How does a small protein grip a surface where a few hydrophobic side chains lie among many acidic ones? Covering the hydrophobic patches is favorable, but it can also strip water from nearby carboxylates, which then need polar partners. That is the problem posed by this site on a DUF3037 domain-containing protein from Clostridioides difficile.

Target sequence: MINVQYSIFCYYPSVESKDSIALGILFYDKTNNICEFKTIKKLQKLKSFNDELDIDIVKLQLEAIKEEIQESVLRGNFDIKDYTKFYINELKFTEVVCMEINEEFQDFIDSCTKQYMPVIFD

Starting minibinder, 73 residues: MALEYIFPRRNAERAERKVRRSGKPLTDPEAVPNSEGDAYYRDGNVIVLRFDGKAFVFRPRDEETFLLRRAEQ

Modelled complex:
Amino acid sequence: MINVQYSIFCYYPSVESKDSIALGILFYDKTNNICEFKTIKKLQKLKSFNDELDIDIVKLQLEAIKEEIQESVLRGNFDIKDYTKFYINELKFTEVVCMEINEEFQDFIDSCTKQYMPVIFD
Amino acid sequence: MALEYIFPRRNAERAERKVRRSGKPLTDPEAVPNSEGDAYYRDGNVIVLRFDGKAFVFRPRDEETFLLRRAEQ
Repeated sequence: MINVQYSIFCYYPSVESKDSIALGILFYDKTNNICEFKTIKKLQKLKSFNDELDIDIVKLQLEAIKEEIQESVLRGNFDIKDYTKFYINELKFTEVVCMEINEEFQDFIDSCTKQYMPVIFD
Repeated sequence: MALEYIFPRRNAERAERKVRRSGKPLTDPEAVPNSEGDAYYRDGNVIVLRFDGKAFVFRPRDEETFLLRRAEQ
């Protein structure tokens, strides 16, 4: 049994709508202190869904998240709830889900990624 | 439309350090064309970074975040 936390990084085209586009999923294995950030690979595909979204800013955001979590986890001070709350407005994380799993962390990641991000990603 | 996105200050400053290693310092963020080289500009609390043929503007929002936008091209 391992304790896992995850949150989905989304684009919300409308402030009042709950419609969203999943751009990545942040996973944290709290038991083993392992963090993974799975992201879309082909950002240009987002243009077909919304032409107001700046894909270069999205790319910069996704790379910044990857770098920051790697450094924070290595320092031993990573807190997924604290980290994700800095992202507000149209590019933000969903509420953190906390759960226990009895499968391998990577199998859980693959399953969640397929469920939330099936079509427009690697 | 120039959309602005909240961006963590630490990540913006990390990106600046990377660009500073090989990029050219600028005195005027508006006068630099899309050149072949990386470049950086800092005016107190505003950071402009040019890399990969694009320019990004970070302006302060609070103690922990910037507002990020693409510079117009």

All structures and outcomes here are computed, not measured, with each effect judged by comparing predicted interfaces. Each variant is built on and compared with the working design, the best so far. Target residues are identified as such, and all others belong to the binder.

## Position 3

Leu3, in a loop, only grazes target Glu52. What does Leu3Lys do?

It ranks better and joins the working design. Lys3 lies against target Glu90 and forms a salt bridge with it, so a positive charge probably suits this acidic edge better than a little-used hydrophobic group.

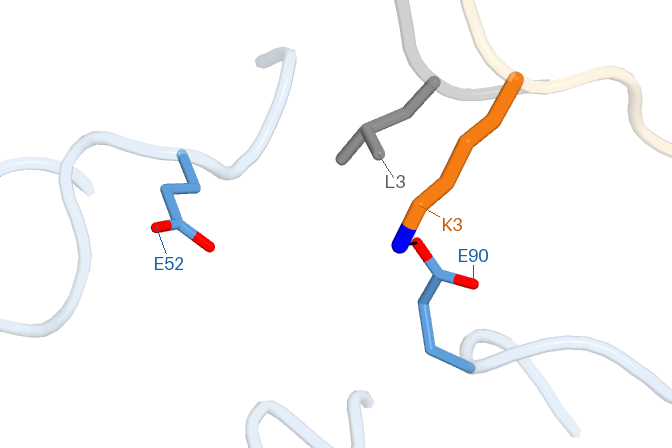
Leu3Lys beside target Glu52 and Glu90, with the old side chain gray, the new one orange and target residues blue. Dashes in these pictures mark polar contacts in a single prediction; the description keeps to bonds found in a majority of the models.

## Histidine at 70

Arg70, on the fifth strand, makes salt bridges with target Asp54 and Asp56. How does Arg70His fare?

It ranks far worse and is dropped. The model cannot place this binder with confidence, so there are no reliable contacts to explain the loss.

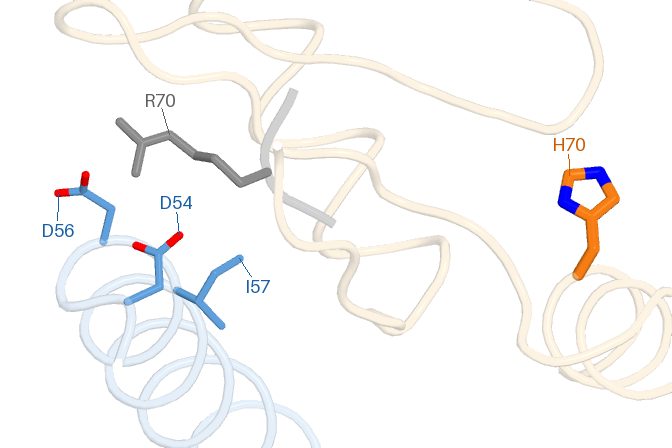
Arg70His laid onto the earlier design's pose, near target Asp54, Asp56 and Ile57.

## Positions 14 and 51

Arg14, in the first helix, pairs with target Glu67 and Glu71, while Phe51, on the third strand, just brushes target Leu60. What follows from Arg14Ala + Phe51Leu?

The variant is a better predicted binder, and both changes are kept. Ala14 rests against target Glu67 and Glu68, Leu51 still hardly reaches target Leu60, and Arg10 gains contacts with target Asp82 and Tyr83. A small residue may let the helix settle more comfortably, though this pair cannot separate the two changes.

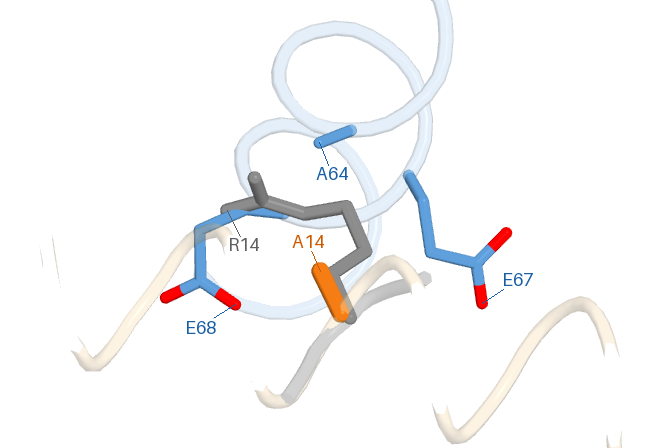
Arg14Ala near target Ala64, Glu67 and Glu68, with the old binder laid onto the new pose.

## Position 8

Pro8, on the first strand, sits against target Phe86 and Ile88. What happens with the larger ring system of Pro8Trp?

By the model, this variant is far less likely to bind, and Pro8 stays. No dependable pose emerges. Tryptophan may be too large, or proline's backbone constraint may matter.

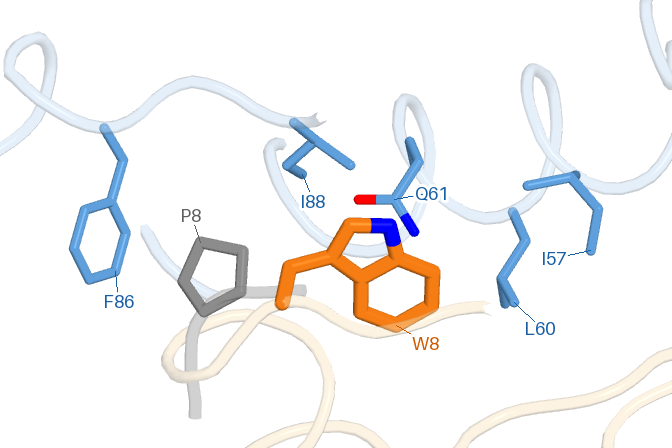
Pro8Trp among target Ile57, Leu60, Gln61, Phe86 and Ile88.

## Position 18

Lys18, in the first helix, leans on target Glu63. How does Lys18Ile play out beside that acid?

It ranks far better and is carried forward. Ile18 contacts target Glu63 and Glu67, and Asn11 gains a hydrogen bond to target Glu68. The lysine has no salt bridge to lose at this stage, and isoleucine plausibly fits better against the glutamates' nonpolar stems.

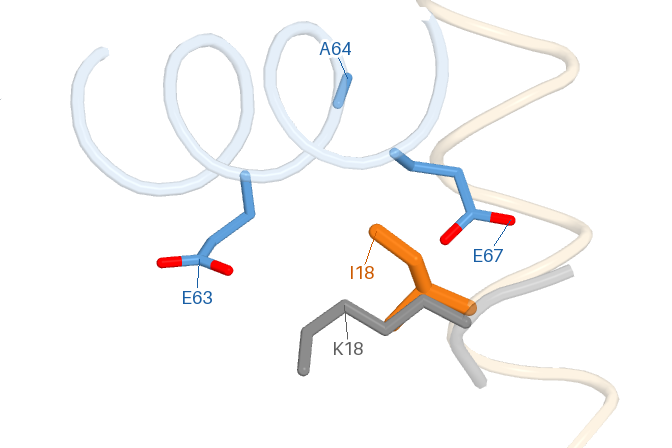
Lys18Ile beside target Glu63, Ala64 and Glu67.

## Positions 11 and 70

Asn11, in the first helix, hydrogen-bonds to target Gln61, Glu68 and Tyr87, and Arg70 pairs with target Asp54 and Asp56. Where does Asn11Ile + Arg70Asn rank?

It ranks worse, and neither change is kept. Ile11 touches target Ala64, Ile65, Glu68 and Tyr83 without hydrogen bonds, while Asn70 trades the salt bridges for a hydrogen bond to target Asp54. Either change could be responsible.

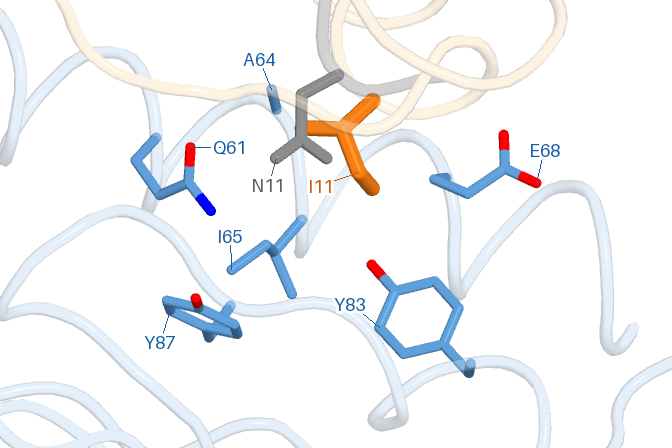
Asn11Ile among target residues including Gln61, Ile65, Glu68 and Tyr87.

## Position 15

Ala15, in the first helix, touches target Leu60. What does the longer side chain of Ala15Met bring?

It gives a far poorer predicted binder, so alanine remains. Met15 reaches target Leu60, Glu63 and Ala64, but Tyr5 loses contacts with target Leu53 and Leu91 and its hydrogen bond to the backbone of target Asp54. Bulk here may lever the binder away elsewhere.

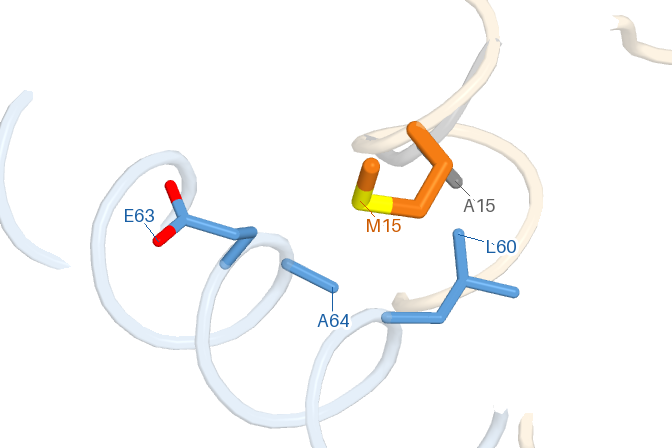
Ala15Met beside target Leu60, Glu63 and Ala64.

## Position 11

Asn11 still hydrogen-bonds to target Gln61, Glu68 and Tyr87. What does Asn11Leu do on its own?

It is predicted to be harmful and is set aside. Leu11 lies against target Ala64, Ile65 and Glu68, but its side chain cannot hydrogen-bond. Hydrophobic contact apparently does not make up for leaving those polar groups without their partner.

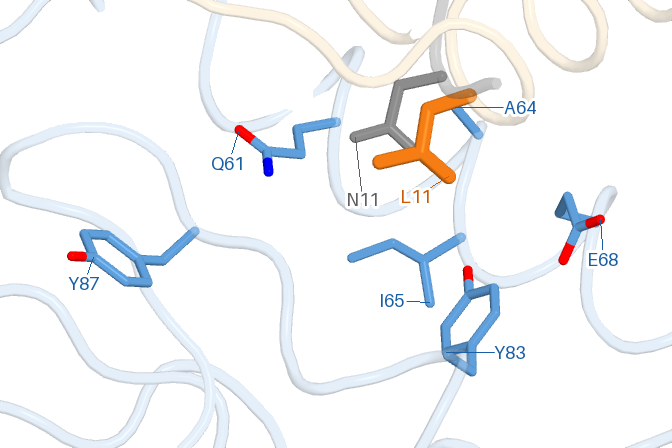
Asn11Leu among target residues including Gln61, Ala64, Glu68 and Tyr87.

## Position 10

Arg10, in the first helix, lies against target Tyr83 and Phe86 and forms a salt bridge with target Glu68. How does Arg10Tyr suit these neighbors?

The variant ranks far worse, and arginine is retained. Tyr10 touches target Glu68 and Tyr83 but loses the salt bridge and the contact with target Phe86. Arginine probably serves both kinds of neighbor, offering charge to the acid and a long, flat-ended side chain to the rings.

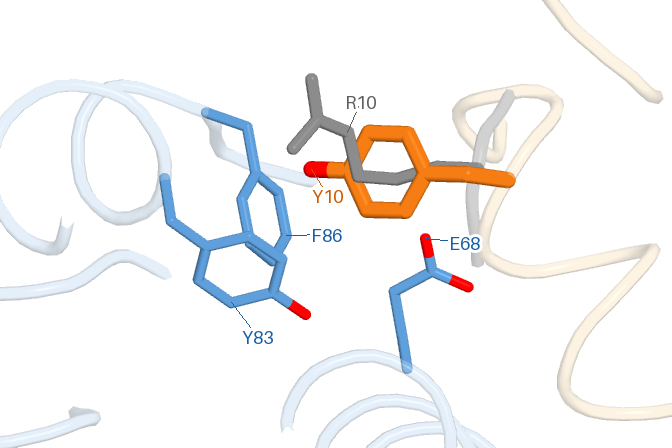
Arg10Tyr beside target Glu68, Tyr83 and Phe86.

## Position 14

Ala14 sits against target Ala64, Glu67 and Glu68. With acids so close, what should we expect from Ala14Lys?

Binding becomes far less likely, by the model, and Ala14 stays. Lys14 does form salt bridges with target Glu68 and Glu71, but Asn11 loses its hydrogen bond to target Glu68, and Arg17 its salt bridge with target Glu67. A long cation here seems to compete with its own neighbors.

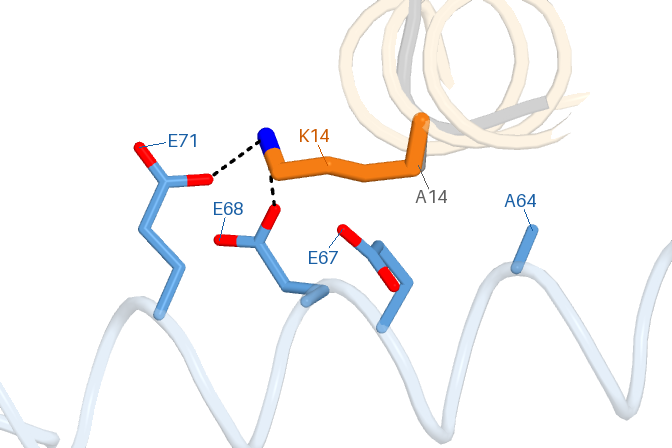
Ala14Lys beside target Ala64, Glu67, Glu68 and Glu71.

## Positions 15 and 56

Ala15 meets target Leu60, and Phe56, on the fourth strand, covers target Asp56, Ile57 and Leu60. Both positions remain hydrophobic in Ala15Val + Phe56Leu, so does it matter?

The pair is predicted to be very harmful and is discarded. Val15 still meets target Leu60, but Leu56 only skims target Ile57 and Leu60, and Phe58 loses its contact with target Leu60. The smaller residue at 56, the larger one at 15, or both may loosen this patch.

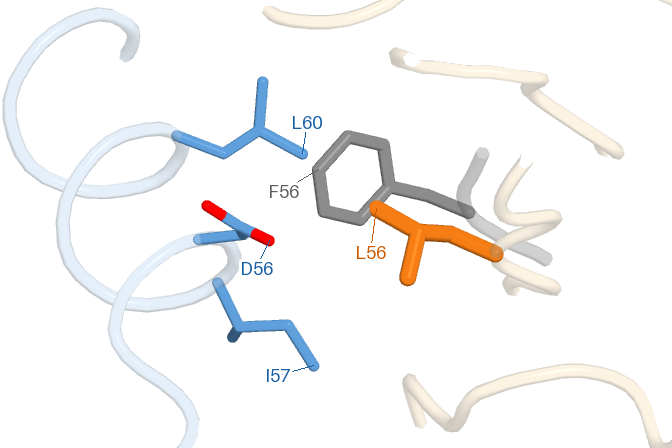
Phe56Leu beside target Asp56, Ile57 and Leu60.

## Positions 2 and 52

In the loops, Ala2 has no lasting target contact and Asp52 scarcely reaches target Lys59. What comes of Ala2Ser + Asp52Lys?

The ranking is about the same, and the working design stands. Neither new residue holds a target contact, which probably explains why even a charge reversal matters so little.

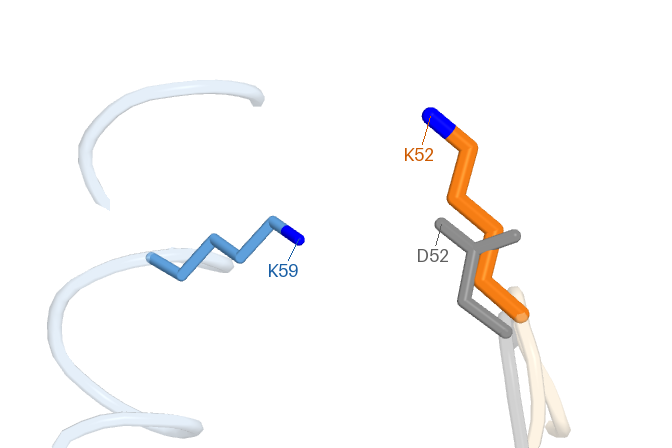
Asp52Lys near target Lys59.

## Positions 51 and 68

Leu51 is at the edge of contact with target Leu60, and Leu68, on the fifth strand, rests on target Ile57. What happens when one grows and the other shrinks, in Leu51Tyr + Leu68Val?

This is a better predicted binder and becomes the working design. Tyr51 now sits on target Leu60, and Val68 still meets target Ile57. Asp52 gains a salt bridge with target Lys59, and Tyr5 a hydrogen bond to the backbone of target Glu52. Fuller coverage of the hydrophobic patch may help, but neither change is tested alone.

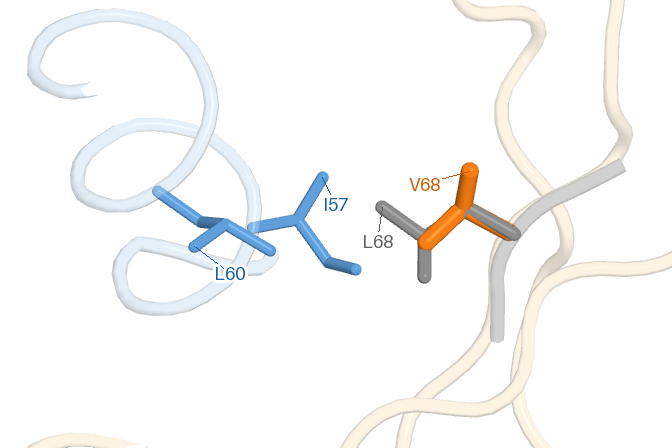
Leu68Val beside target Ile57 and Leu60.

## Positions 11 and 17

Asn11 bonds to target Gln61, Glu68 and Tyr87, while Arg17, farther along the helix, pairs with target Glu67 and Glu71. How does Asn11Ser + Arg17Lys compare?

It ranks about level and is not adopted. Ser11 hydrogen-bonds to the same partners, and Lys17 keeps the bridge to target Glu71. Set beside the leucine variant, this suggests that hydrogen bonding matters more than exact size at position 11.

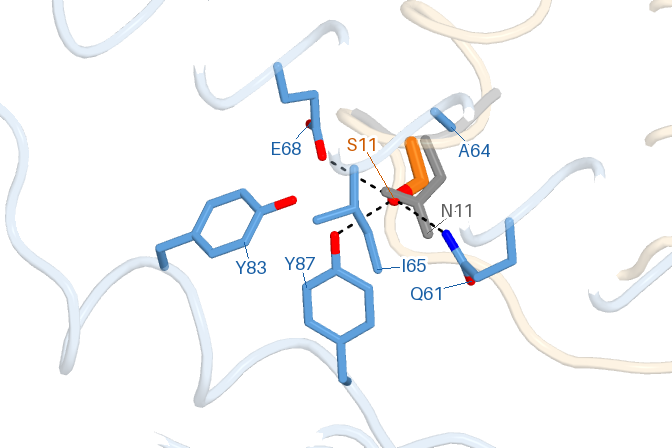
Asn11Ser among target residues including Gln61, Glu68 and Tyr87.

## Position 16

Glu16, in the first helix, makes no consistent contact with the target. Does Glu16Tyr alter the picture?

The change is predicted to be harmless but brings no gain, so Glu16 remains. Tyrosine finds no steady partner either, as expected for a position outside the interface.

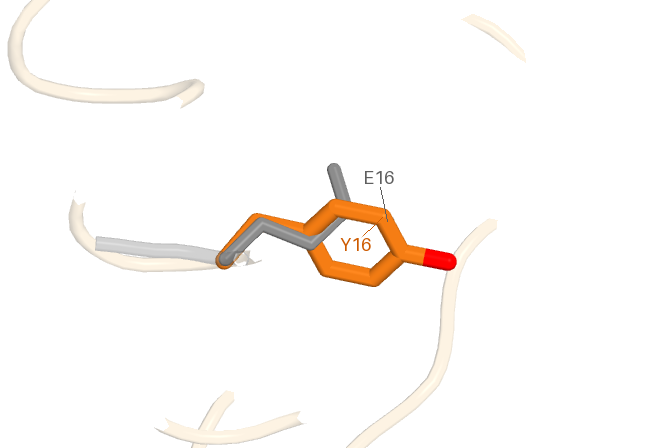
Glu16Tyr, with no target residue close enough to be drawn.

## Position 17

Arg17 forms salt bridges with target Glu67 and Glu71. What is the effect of Arg17Ala?

The ranking hardly moves, and the working design keeps its arginine. Ala17 has no lasting target contact, so those bridges appear to add little, perhaps because water serves the charges nearly as well.

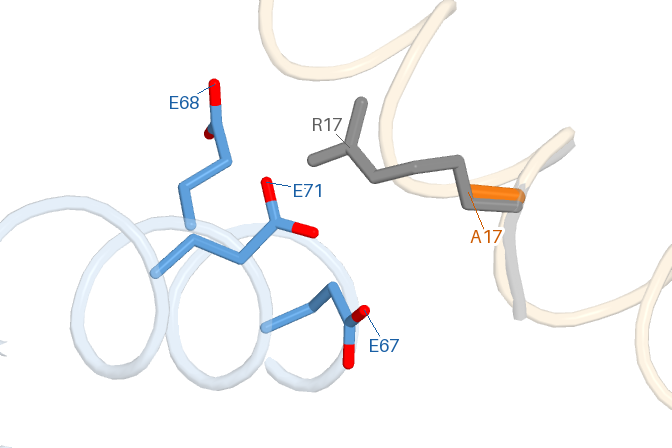
Arg17Ala near target Glu67, Glu68 and Glu71.

## Positions 5 and 6

On the first strand, Tyr5 hydrogen-bonds to the backbone of target Glu52 and Asp54 and nestles among target Leu53, Ile57, Glu90 and Leu91. Ile6 lies on target Ile88 and Asn89. How does this acidic target receive Tyr5Lys + Ile6Thr?

The variant ranks far worse and is rejected. Neither new residue keeps a steady contact, the pose shifts, and Lys3 loses its bridge to target Glu90. The original pair probably anchors the strand, though their separate shares are unknown.

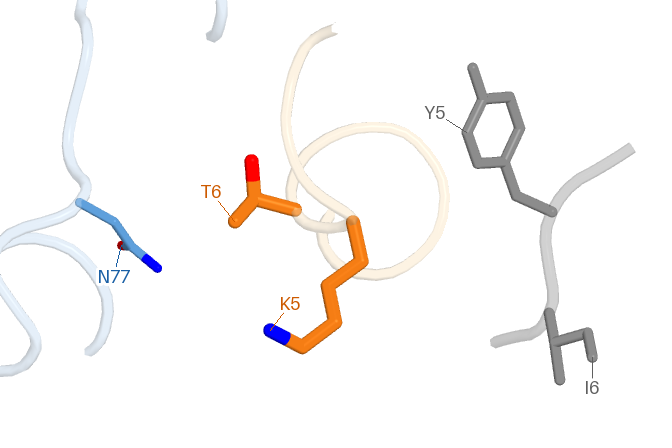
Tyr5Lys + Ile6Thr with target Asn77, the old binder laid onto the new pose.

## Threonine at 70

Arg70 lies along target Asp54, Asp56 and Ile57, with salt bridges to both acids. Where does Arg70Thr land?

It ranks about the same, and Arg70 stays. Thr70 hydrogen-bonds to target Asp54 and touches target Ile57. The salt bridges thus seem replaceable, and their loss alone is unlikely to explain the histidine result.

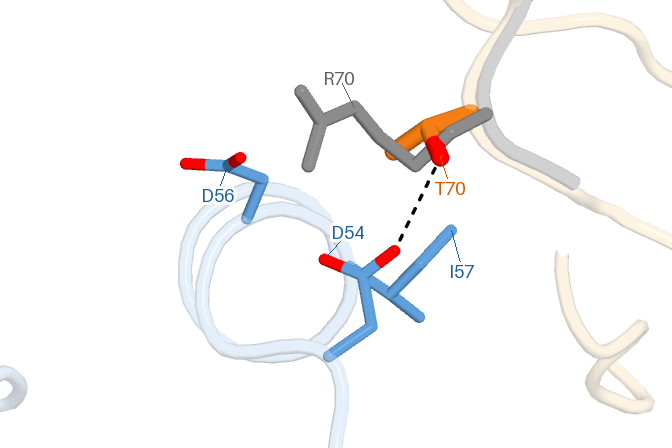
Arg70Thr beside target Asp54, Asp56 and Ile57.

## What the target asks of a binder

The best design overall is the one reached with Leu51Tyr + Leu68Val. It differs from the start by Leu3Lys + Arg14Ala + Lys18Ile + Phe51Tyr + Leu68Val, ranks far better, and has a confidently predicted interface.

Final sequence: MAKEYIFPRRNAEAAERIVRRSGKPLTDPEAVPNSEGDAYYRDGNVIVLRYDGKAFVFRPRDEETFLVRRAEQ

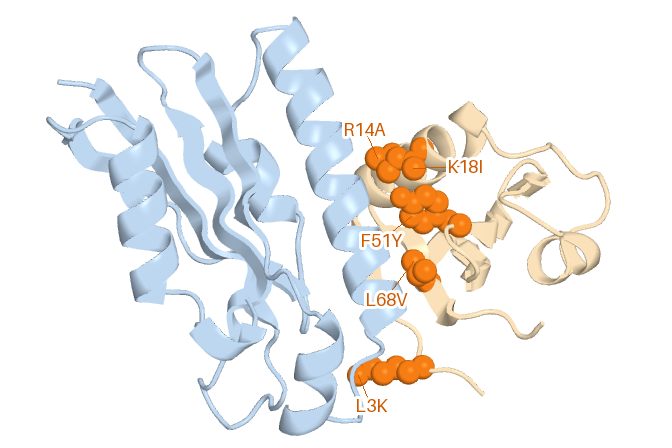
The whole final complex, with the target pale blue, the binder pale orange and side chains that differ from the start as orange spheres.

The predictions favor a first strand that fits against the target's loops: Tyr5 for packing and hydrogen bonds to the target backbone, hydrophobic Ile6 and compact Pro8, with nearby Lys3 reaching target Glu90. Along the helix, they favor arginine at 10, a small hydrogen-bonding residue at 11, alanine at 14 and 15, and isoleucine at 18. Over target Ile57 and Leu60, they favor a cover of aromatic Tyr51, Phe56 and Phe58 together with Val68, though that evidence comes from contacts and paired changes.

They disfavor bulk at 8, 14 and 15, tyrosine at 10, a hydrophobic residue at 11, histidine at 70, and lysine with threonine at 5 and 6. Positions 2, 16, 17 and 52 tolerate the changes tried, and 70 accepts threonine. Acidic as this target is, the predictions reward positive charge only in particular places, and elsewhere prefer close fit and satisfied hydrogen bonds.